Designing a minibinder for a winged helix-turn-helix regulator

The surface that the binder covers is built from helices and loops, with hydrophobic side chains lying among small polar and acidic ones. It belongs to the target, a winged helix-turn-helix transcriptional regulator from Alphaproteobacteria.

Target sequence: MIRSPASGSVLILSALAERPYRFGELRRDIGDISQRMLTQTLRDLQADGRIERTVFPITPPSVEYKLSLLGHRLLVPLSAMVDWAFAHFPEIDKARAEFRKAA

Starting binder, a helical protein of 79 residues: SPAIESIERYLEVLKMPGLSPEERREISELIAGFYMRLVQRGEAPPGLKEEILSRMSPEDRRAFLQMAREIREFLRANQ

Structure prediction before any mutation:
């Protein structure tokens, strides 16, 4: 029985945190993962409600995987993190301003 | 690369006040995911691992290294 451990889930979720992926793109992005194991890990994540499988009605149909709303919430909300980062990067703003004066 | 940009973003998130130990562990593990994907693609710049570790607390480093090891083992077991 092939395990679907947290490490496999983290690996795939890290890719999907960046953008939606098609199956082949995920396999290429991760490397060294069998088609069978990628399929099983995706099924497990979908069953847990962390990702969604979307079929786009074009010709031929396109199938993508992406984080669900729950999947995003389990990775800490990006908007809150971005807002905090910008509010607490005075050193970057200061350094950029000083660089511009010296230029 | 999007993975390097993600690593930078989440390293900054670890500076947030009020993060629980569980939240810090989850973020550190996610960084390991981004890092290991770069390693698997042969795209990790020299010194990237050391840079990541230098910006982490000892506890965050442990979570990162443990997850990176588990990802490597997962990939080896499923080739």
């Amino acid at each position: 029985m092939i395990r679907s451990p947290a490490s496999g889930s983290v690996l795939i979720l890290s890719a999907l945190a960046e953008r939606p992926y098609r199956f082949g793109e995920l396999r290429r992005d991760i490397g060294d993962i069998s088609q069978r194991m990628l399929t099983q890990t995706l099924r497990d994540l979908q069953a847990d409600g962390r990702i969604e499988r979307t079929v786009f009605p074009i010709t031929p149909p396109s199938v993508e995987y992406k984080l669900s709303l729950l999947g995003h919430r389990l990775l800490v909300p990006l908007s809150a993190m971005v807002d905090w980062a910008f509010a607490h990067f005075p050193e970057i703003d200061k350094a950029r301003a000083e660089f511009r004066k010296a230029a | 690369s999007p993975a390097i940009e993600s690593i930078e973003r989440y390293l900054e998130v670890l500076k947030m006040p009020g993060l629980s130990p569980e939240e810090r562990r989850e973020i550190s593990e996610l960084i390991a995911g981004f890092y290991m994907r770069l390693v698997q693609r042969g795209e990790a710049p020299p010194g990237l691992k050391e840079e990541i570790l230098s910006r982490m607390s000892p506890e965050d480093r442990r979570a990162f290294l443990q997850m990176a090891r588990e990802i490597r083992e997962f990939l080896r077991a499923n080739q």

All structures and outcomes here are model predictions, plausible but never checked by experiment. Every substitution is in the binder, and each variant is made from, and compared with, the best design so far.

1. The Phe34Leu variant is predicted to bind less strongly than the starting design. Leucine, in helix 2, still lies against the target's Ser14 and Glu18, but binder Arg41 stops packing against target Asp29. A broad aromatic ring may cover this patch better than a smaller side chain. Phe34 stays.

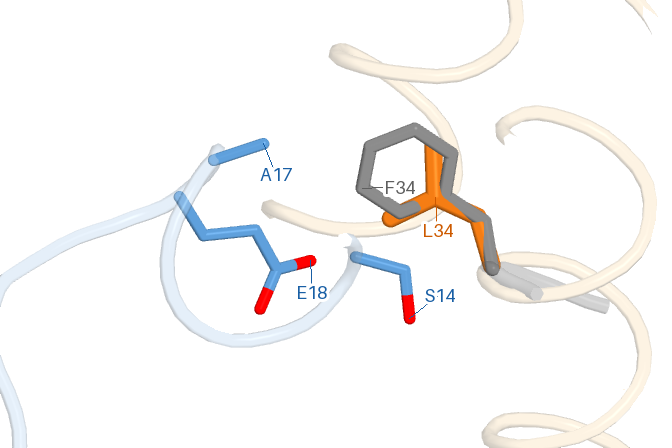
Phe34Leu beside target Ser14, Ala17 and Glu18, with the old side chain gray, the new one orange and target residues blue. Each close-up shows one of several predicted models, with close polar atoms joined by dashes; a bond that most other predictions lack is treated as absent in the text.

2. For Glu26Asp with Ala77Arg, predicted binding is higher. Glu26, in helix 2, only grazes target Leu74, and the shorter aspartate has no lasting contact. Neither residue at position 77, in helix 4, engages the target. The contacts do not explain the gain, but both substitutions are carried forward.

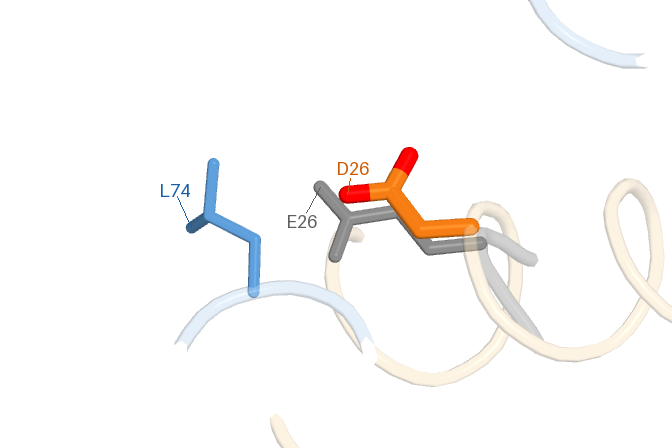
Glu26Asp beside target Leu74.

3. In this binder, Glu29His with Gly33Thr sharply reduces predicted binding, and the model finds no reliable way to dock the variant. Both original residues, in helix 2, brush target Val10, and Gly33 also sits near Leu11 and Ser14. A branched threonine may crowd a space that suits glycine, although the histidine could also be responsible. Neither is kept.

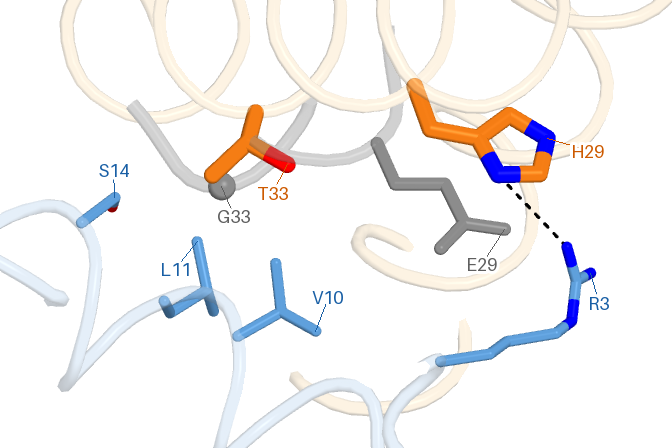
Gly33Thr and Glu29His with target Arg3, Val10, Leu11 and Ser14.

4. According to the model, Phe34Ile likely weakens binding. The phenylalanine at this stage spans target Ser14, Ala17 and Glu18, whereas isoleucine reaches only Ser14. As with leucine, hydrophobicity seems insufficient without the breadth of the ring, so Phe34 remains.

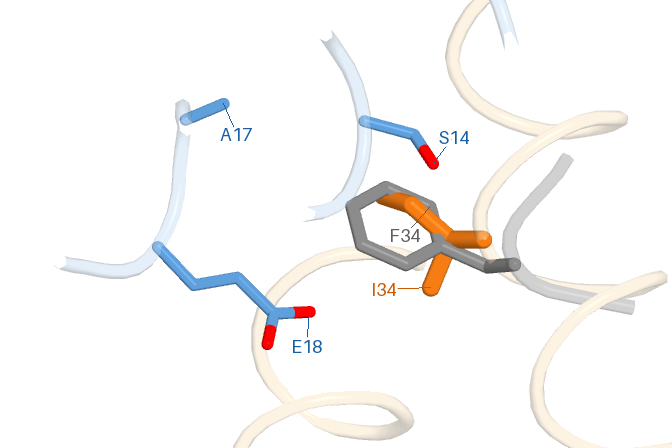
Phe34Ile beside target Ser14, Ala17 and Glu18.

5. The variant combining Phe34Leu and Phe74Pro is predicted to bind far less strongly. Phe74, in helix 4, nestles among the target's Pro5, Gly8, Leu11, Ile33 and Met37; proline meets only Arg3. The binder shifts, Leu34 misses target Ala17 and Glu18, and binder Arg37 loses its hydrogen bond to the backbone of target Ser14. Proline probably both empties a hydrophobic pocket and distorts the helix, adding to the likely cost of Leu34. The pair is discarded.

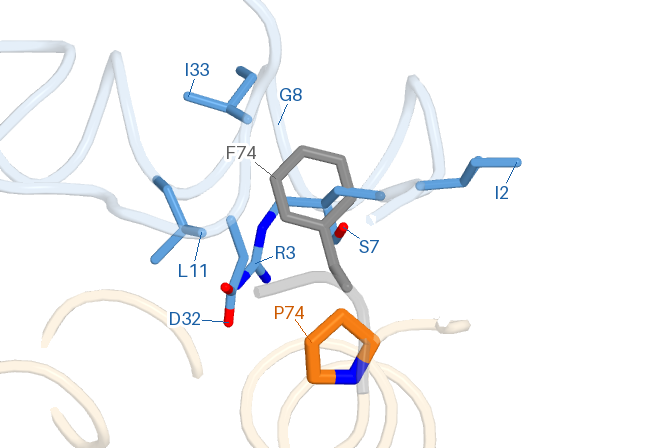
Phe74Pro with target Ile2, Arg3, Ser7, Gly8, Leu11, Asp32 and Ile33.

6. With Val13Ile, Met16Ser, Leu30Ile and Gln40Lys together, computed binding is higher. In helix 2, Ile30 adds target Leu13 to the leucine's partners, Ser14 and Leu75. Lys40 forms a salt bridge with target Asp32, which glutamine hardly reached. Ile13, in helix 1, begins to graze target Val76 and Ala80, while Ser16, in the following loop, keeps Ala80 but gives up Met81. Extra hydrophobic packing and charge pairing are plausible causes, though no single substitution can be credited. All four are carried forward.

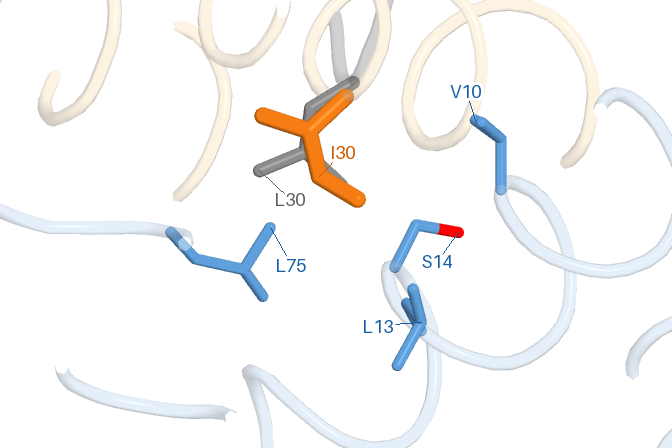
Leu30Ile with target Val10, Leu13, Ser14 and Leu75.

7. Leu75Trp boosts predicted binding. In helix 4, tryptophan preserves the leucine's contact with target Leu11, extends to Asp32, and hydrogen-bonds to the target backbone at Ile30 and Gly31. Its large ring bearing an NH group appears well suited to a spot where a hydrophobic side chain adjoins exposed backbone. Although binder Asn78 loses its hold on target Ser34 and Met37, Trp75 joins the best design so far.

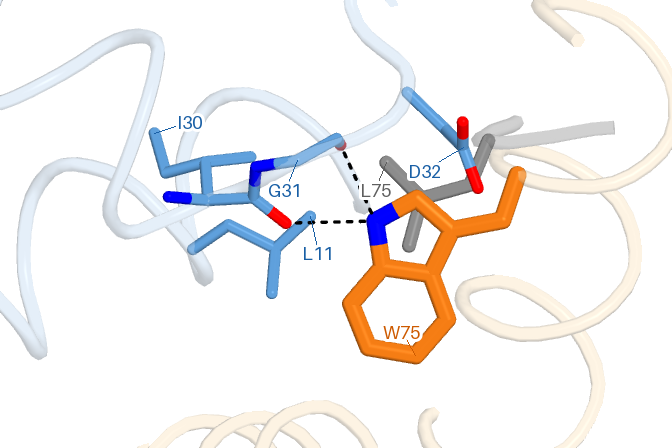
Leu75Trp with target Leu11, Ile30, Gly31 and Asp32.

8. The model suggests that Pro2Tyr with Ala63Val has little effect on binding. Tyrosine, at the start of helix 1, rests on target Glu18 as proline does, and position 63, in helix 4, stays clear of the target. Contacts gained and lost elsewhere may roughly cancel. Neither substitution is adopted.

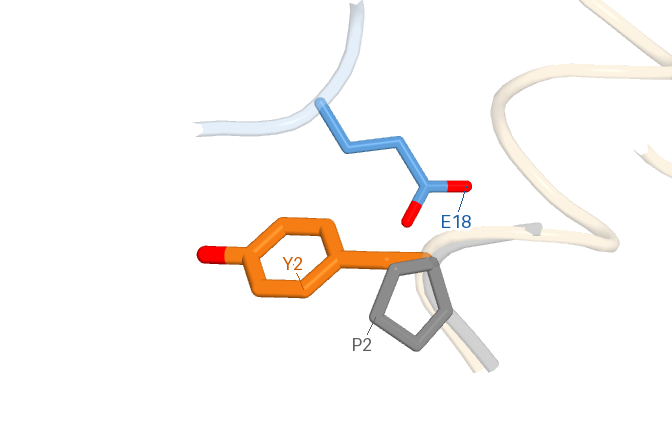
Pro2Tyr beside target Glu18.

9. The Met67Leu variant is expected to bind much less strongly. Met67, in helix 4, lies across target Ala6, Ser7 and Val10, but leucine retains only Val10, and binder Phe74 loses target Pro5. The long, flexible methionine probably follows this surface in a way that a branched side chain cannot. Met67 stays.

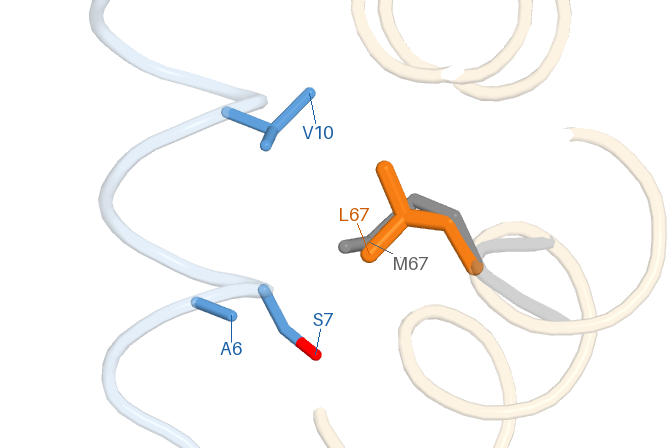
Met67Leu with target Ala6, Ser7 and Val10.

10. For Ala3Phe, Tyr10Phe, Ile13Met and Phe74Thr together, predicted binding is far lower, with no dependable placement on the target. Beforehand, in helix 1, the Ala3 backbone hydrogen-bonds to target Glu18, Tyr10 covers target Leu75 and Val76, and Ile13 meets Val76. A small polar threonine is unlikely to fill the pocket of Phe74, making it a reasonable suspect, but the other substitutions may contribute. All are dropped.

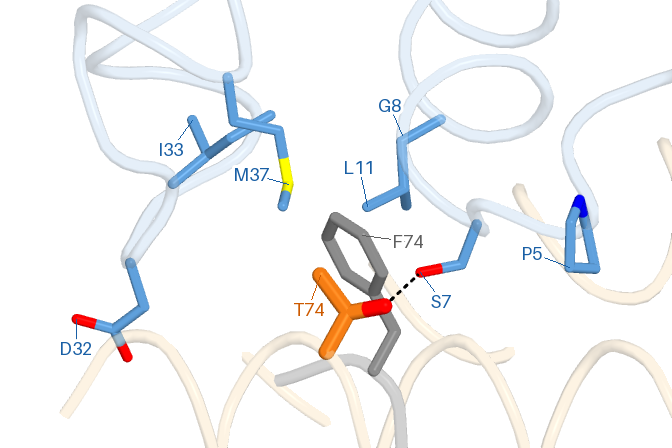
Phe74Thr with target Pro5, Ser7, Gly8, Leu11, Asp32, Ile33 and Met37.

11. In this design, Glu29Gln with Ala44Gly strengthens predicted binding. Glutamine skims target Val10 just as glutamate does, and position 44, in a loop, has no persistent contact either way. Removing a negative charge might help against a partly acidic surface, but the contacts offer no explanation. Both substitutions are carried forward.

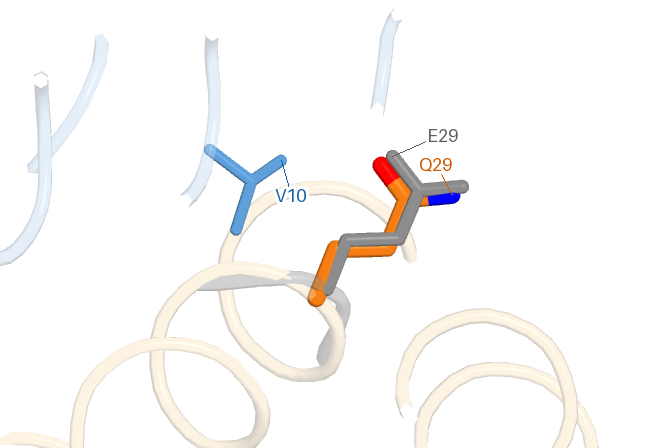
Glu29Gln beside target Val10.

12. By the model's estimate, Tyr10Ile likely diminishes binding. Isoleucine loses the tyrosine's contact with target Leu75 and Val76, apparently for lack of reach. The binder's next loop also loosens: Ser16 lets go of target Ala80 and Asp83, and Leu19 leaves target Pro77. Tyr10 is retained.

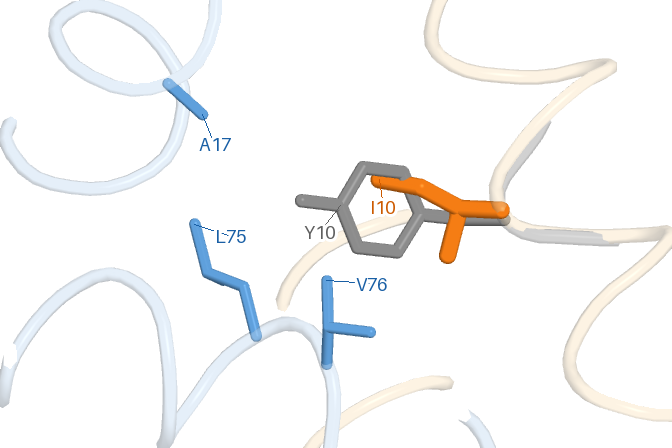
Tyr10Ile with target Ala17, Leu75 and Val76.

13. The variant carrying Ser6Glu and Tyr10Leu is predicted to bind less strongly. Leucine reaches target Leu75 but misses Val76, again suggesting that position 10 benefits from a larger ring. Ser6, also in helix 1, lightly touches target Glu18; glutamate makes no stable contact and may be repelled by the like charge. Neither is kept.

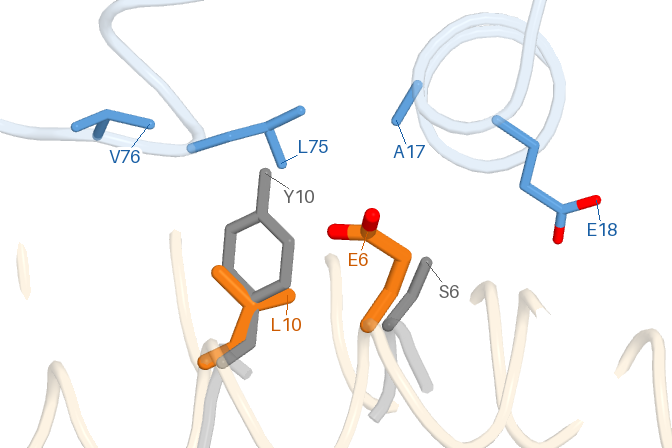
Tyr10Leu and Ser6Glu with target Ala17, Glu18, Leu75 and Val76.

14. For Ser16Lys with Gly33Thr, computed binding is much lower, and no convincing complex emerges. Ser16 sits against target Ala80 and hydrogen-bonds to Asp83, an arrangement lysine may not reproduce despite its favorable charge. Gly33 lies near target Val10 and Ser14. Threonine here also appears in variant 3, which supports the idea of crowding, although it is never tested alone. Both are set aside.

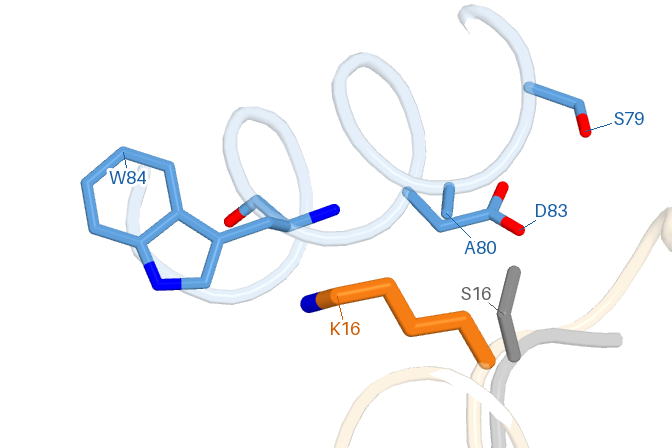
Ser16Lys, overlaid on the earlier design's pose, with target Ser79, Ala80, Asp83 and Trp84.

15. Ser6Glu with Arg37Gln greatly reduces predicted binding, leaving the binder's position uncertain. Arg37, in helix 2, lies along target Leu11, Ser14 and Ala15, hydrogen-bonds to Ser14, and forms salt bridges with Glu18 and Asp29. Shorter, neutral glutamine cannot form such bridges. Since Ser6Glu is also present in the milder loss of variant 13, removing arginine is probably the larger cause. The pair is not adopted.

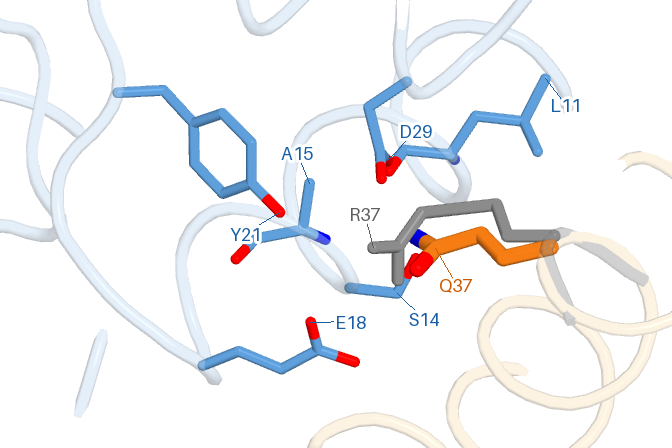
Arg37Gln, overlaid on the earlier design's pose, with target Leu11, Ser14, Ala15, Glu18, Tyr21 and Asp29.

16. From the model's output, Arg37Phe likely weakens binding severely, again without a trustworthy docked structure. Phenylalanine offers hydrophobic bulk, but its ring can neither replace the hydrogen bonds to target Ser14 nor pair with Glu18 and Asp29. This lone substitution suggests that the site needs arginine's charge and polar reach, so Arg37 stays.

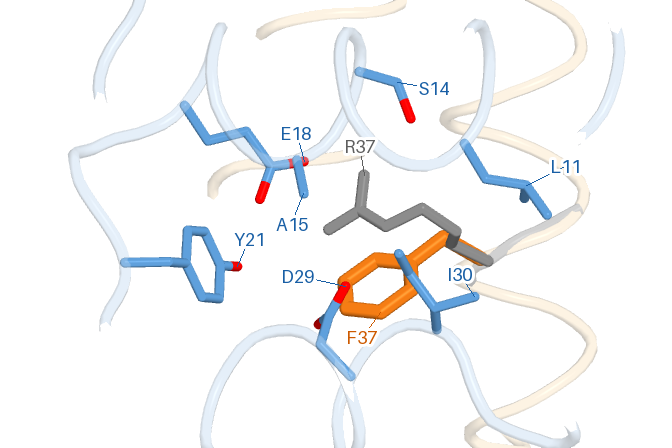
Arg37Phe, overlaid on the earlier design's pose, with target Leu11, Ser14, Ala15, Glu18, Tyr21, Asp29 and Ile30.

The best design overall is variant 11, predicted to bind far more strongly than the starting design. It carries Val13Ile, Met16Ser, Glu26Asp, Glu29Gln, Leu30Ile, Gln40Lys, Ala44Gly, Leu75Trp and Ala77Arg.

Final sequence: SPAIESIERYLEILKSPGLSPEERRDISQIIAGFYMRLVKRGEGPPGLKEEILSRMSPEDRRAFLQMAREIREFWRRNQ

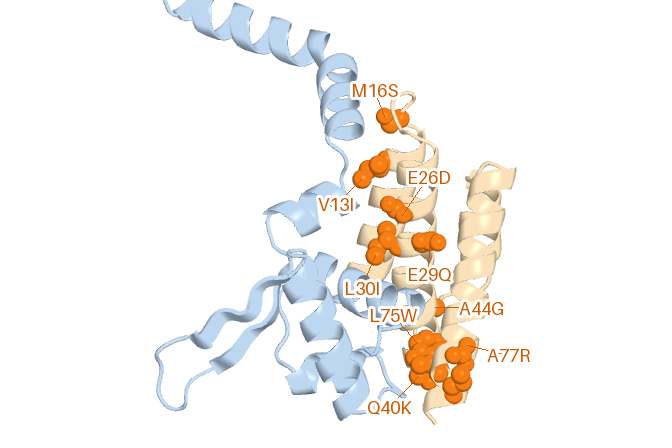
The final complex, with the target pale blue, the binder pale orange and side chains that differ from the start as orange spheres.

For this target, the predictions favor positive charges facing the acidic residues, above all binder Arg37 between target Glu18 and Asp29, with Lys40 and Arg41 pairing with target Asp32 and Asp29. They favor aromatic rings at binder positions 10, 34, 74 and 75: tyrosine over target Leu75 and Val76, phenylalanine across Ser14, Ala17 and Glu18, phenylalanine in the pocket around Ile33 and Met37, and tryptophan linking Leu11 to nearby backbone. Position 67 prefers methionine to leucine. Hydrophobic Ile30 and the hydrogen-bonding Ser16 also fit, though their support comes only from combined substitutions.

The predictions argue against neutral replacements for Arg37 and smaller aliphatic side chains at positions 10 and 34. Less directly, they warn against proline or threonine at 74 and added bulk at Gly33.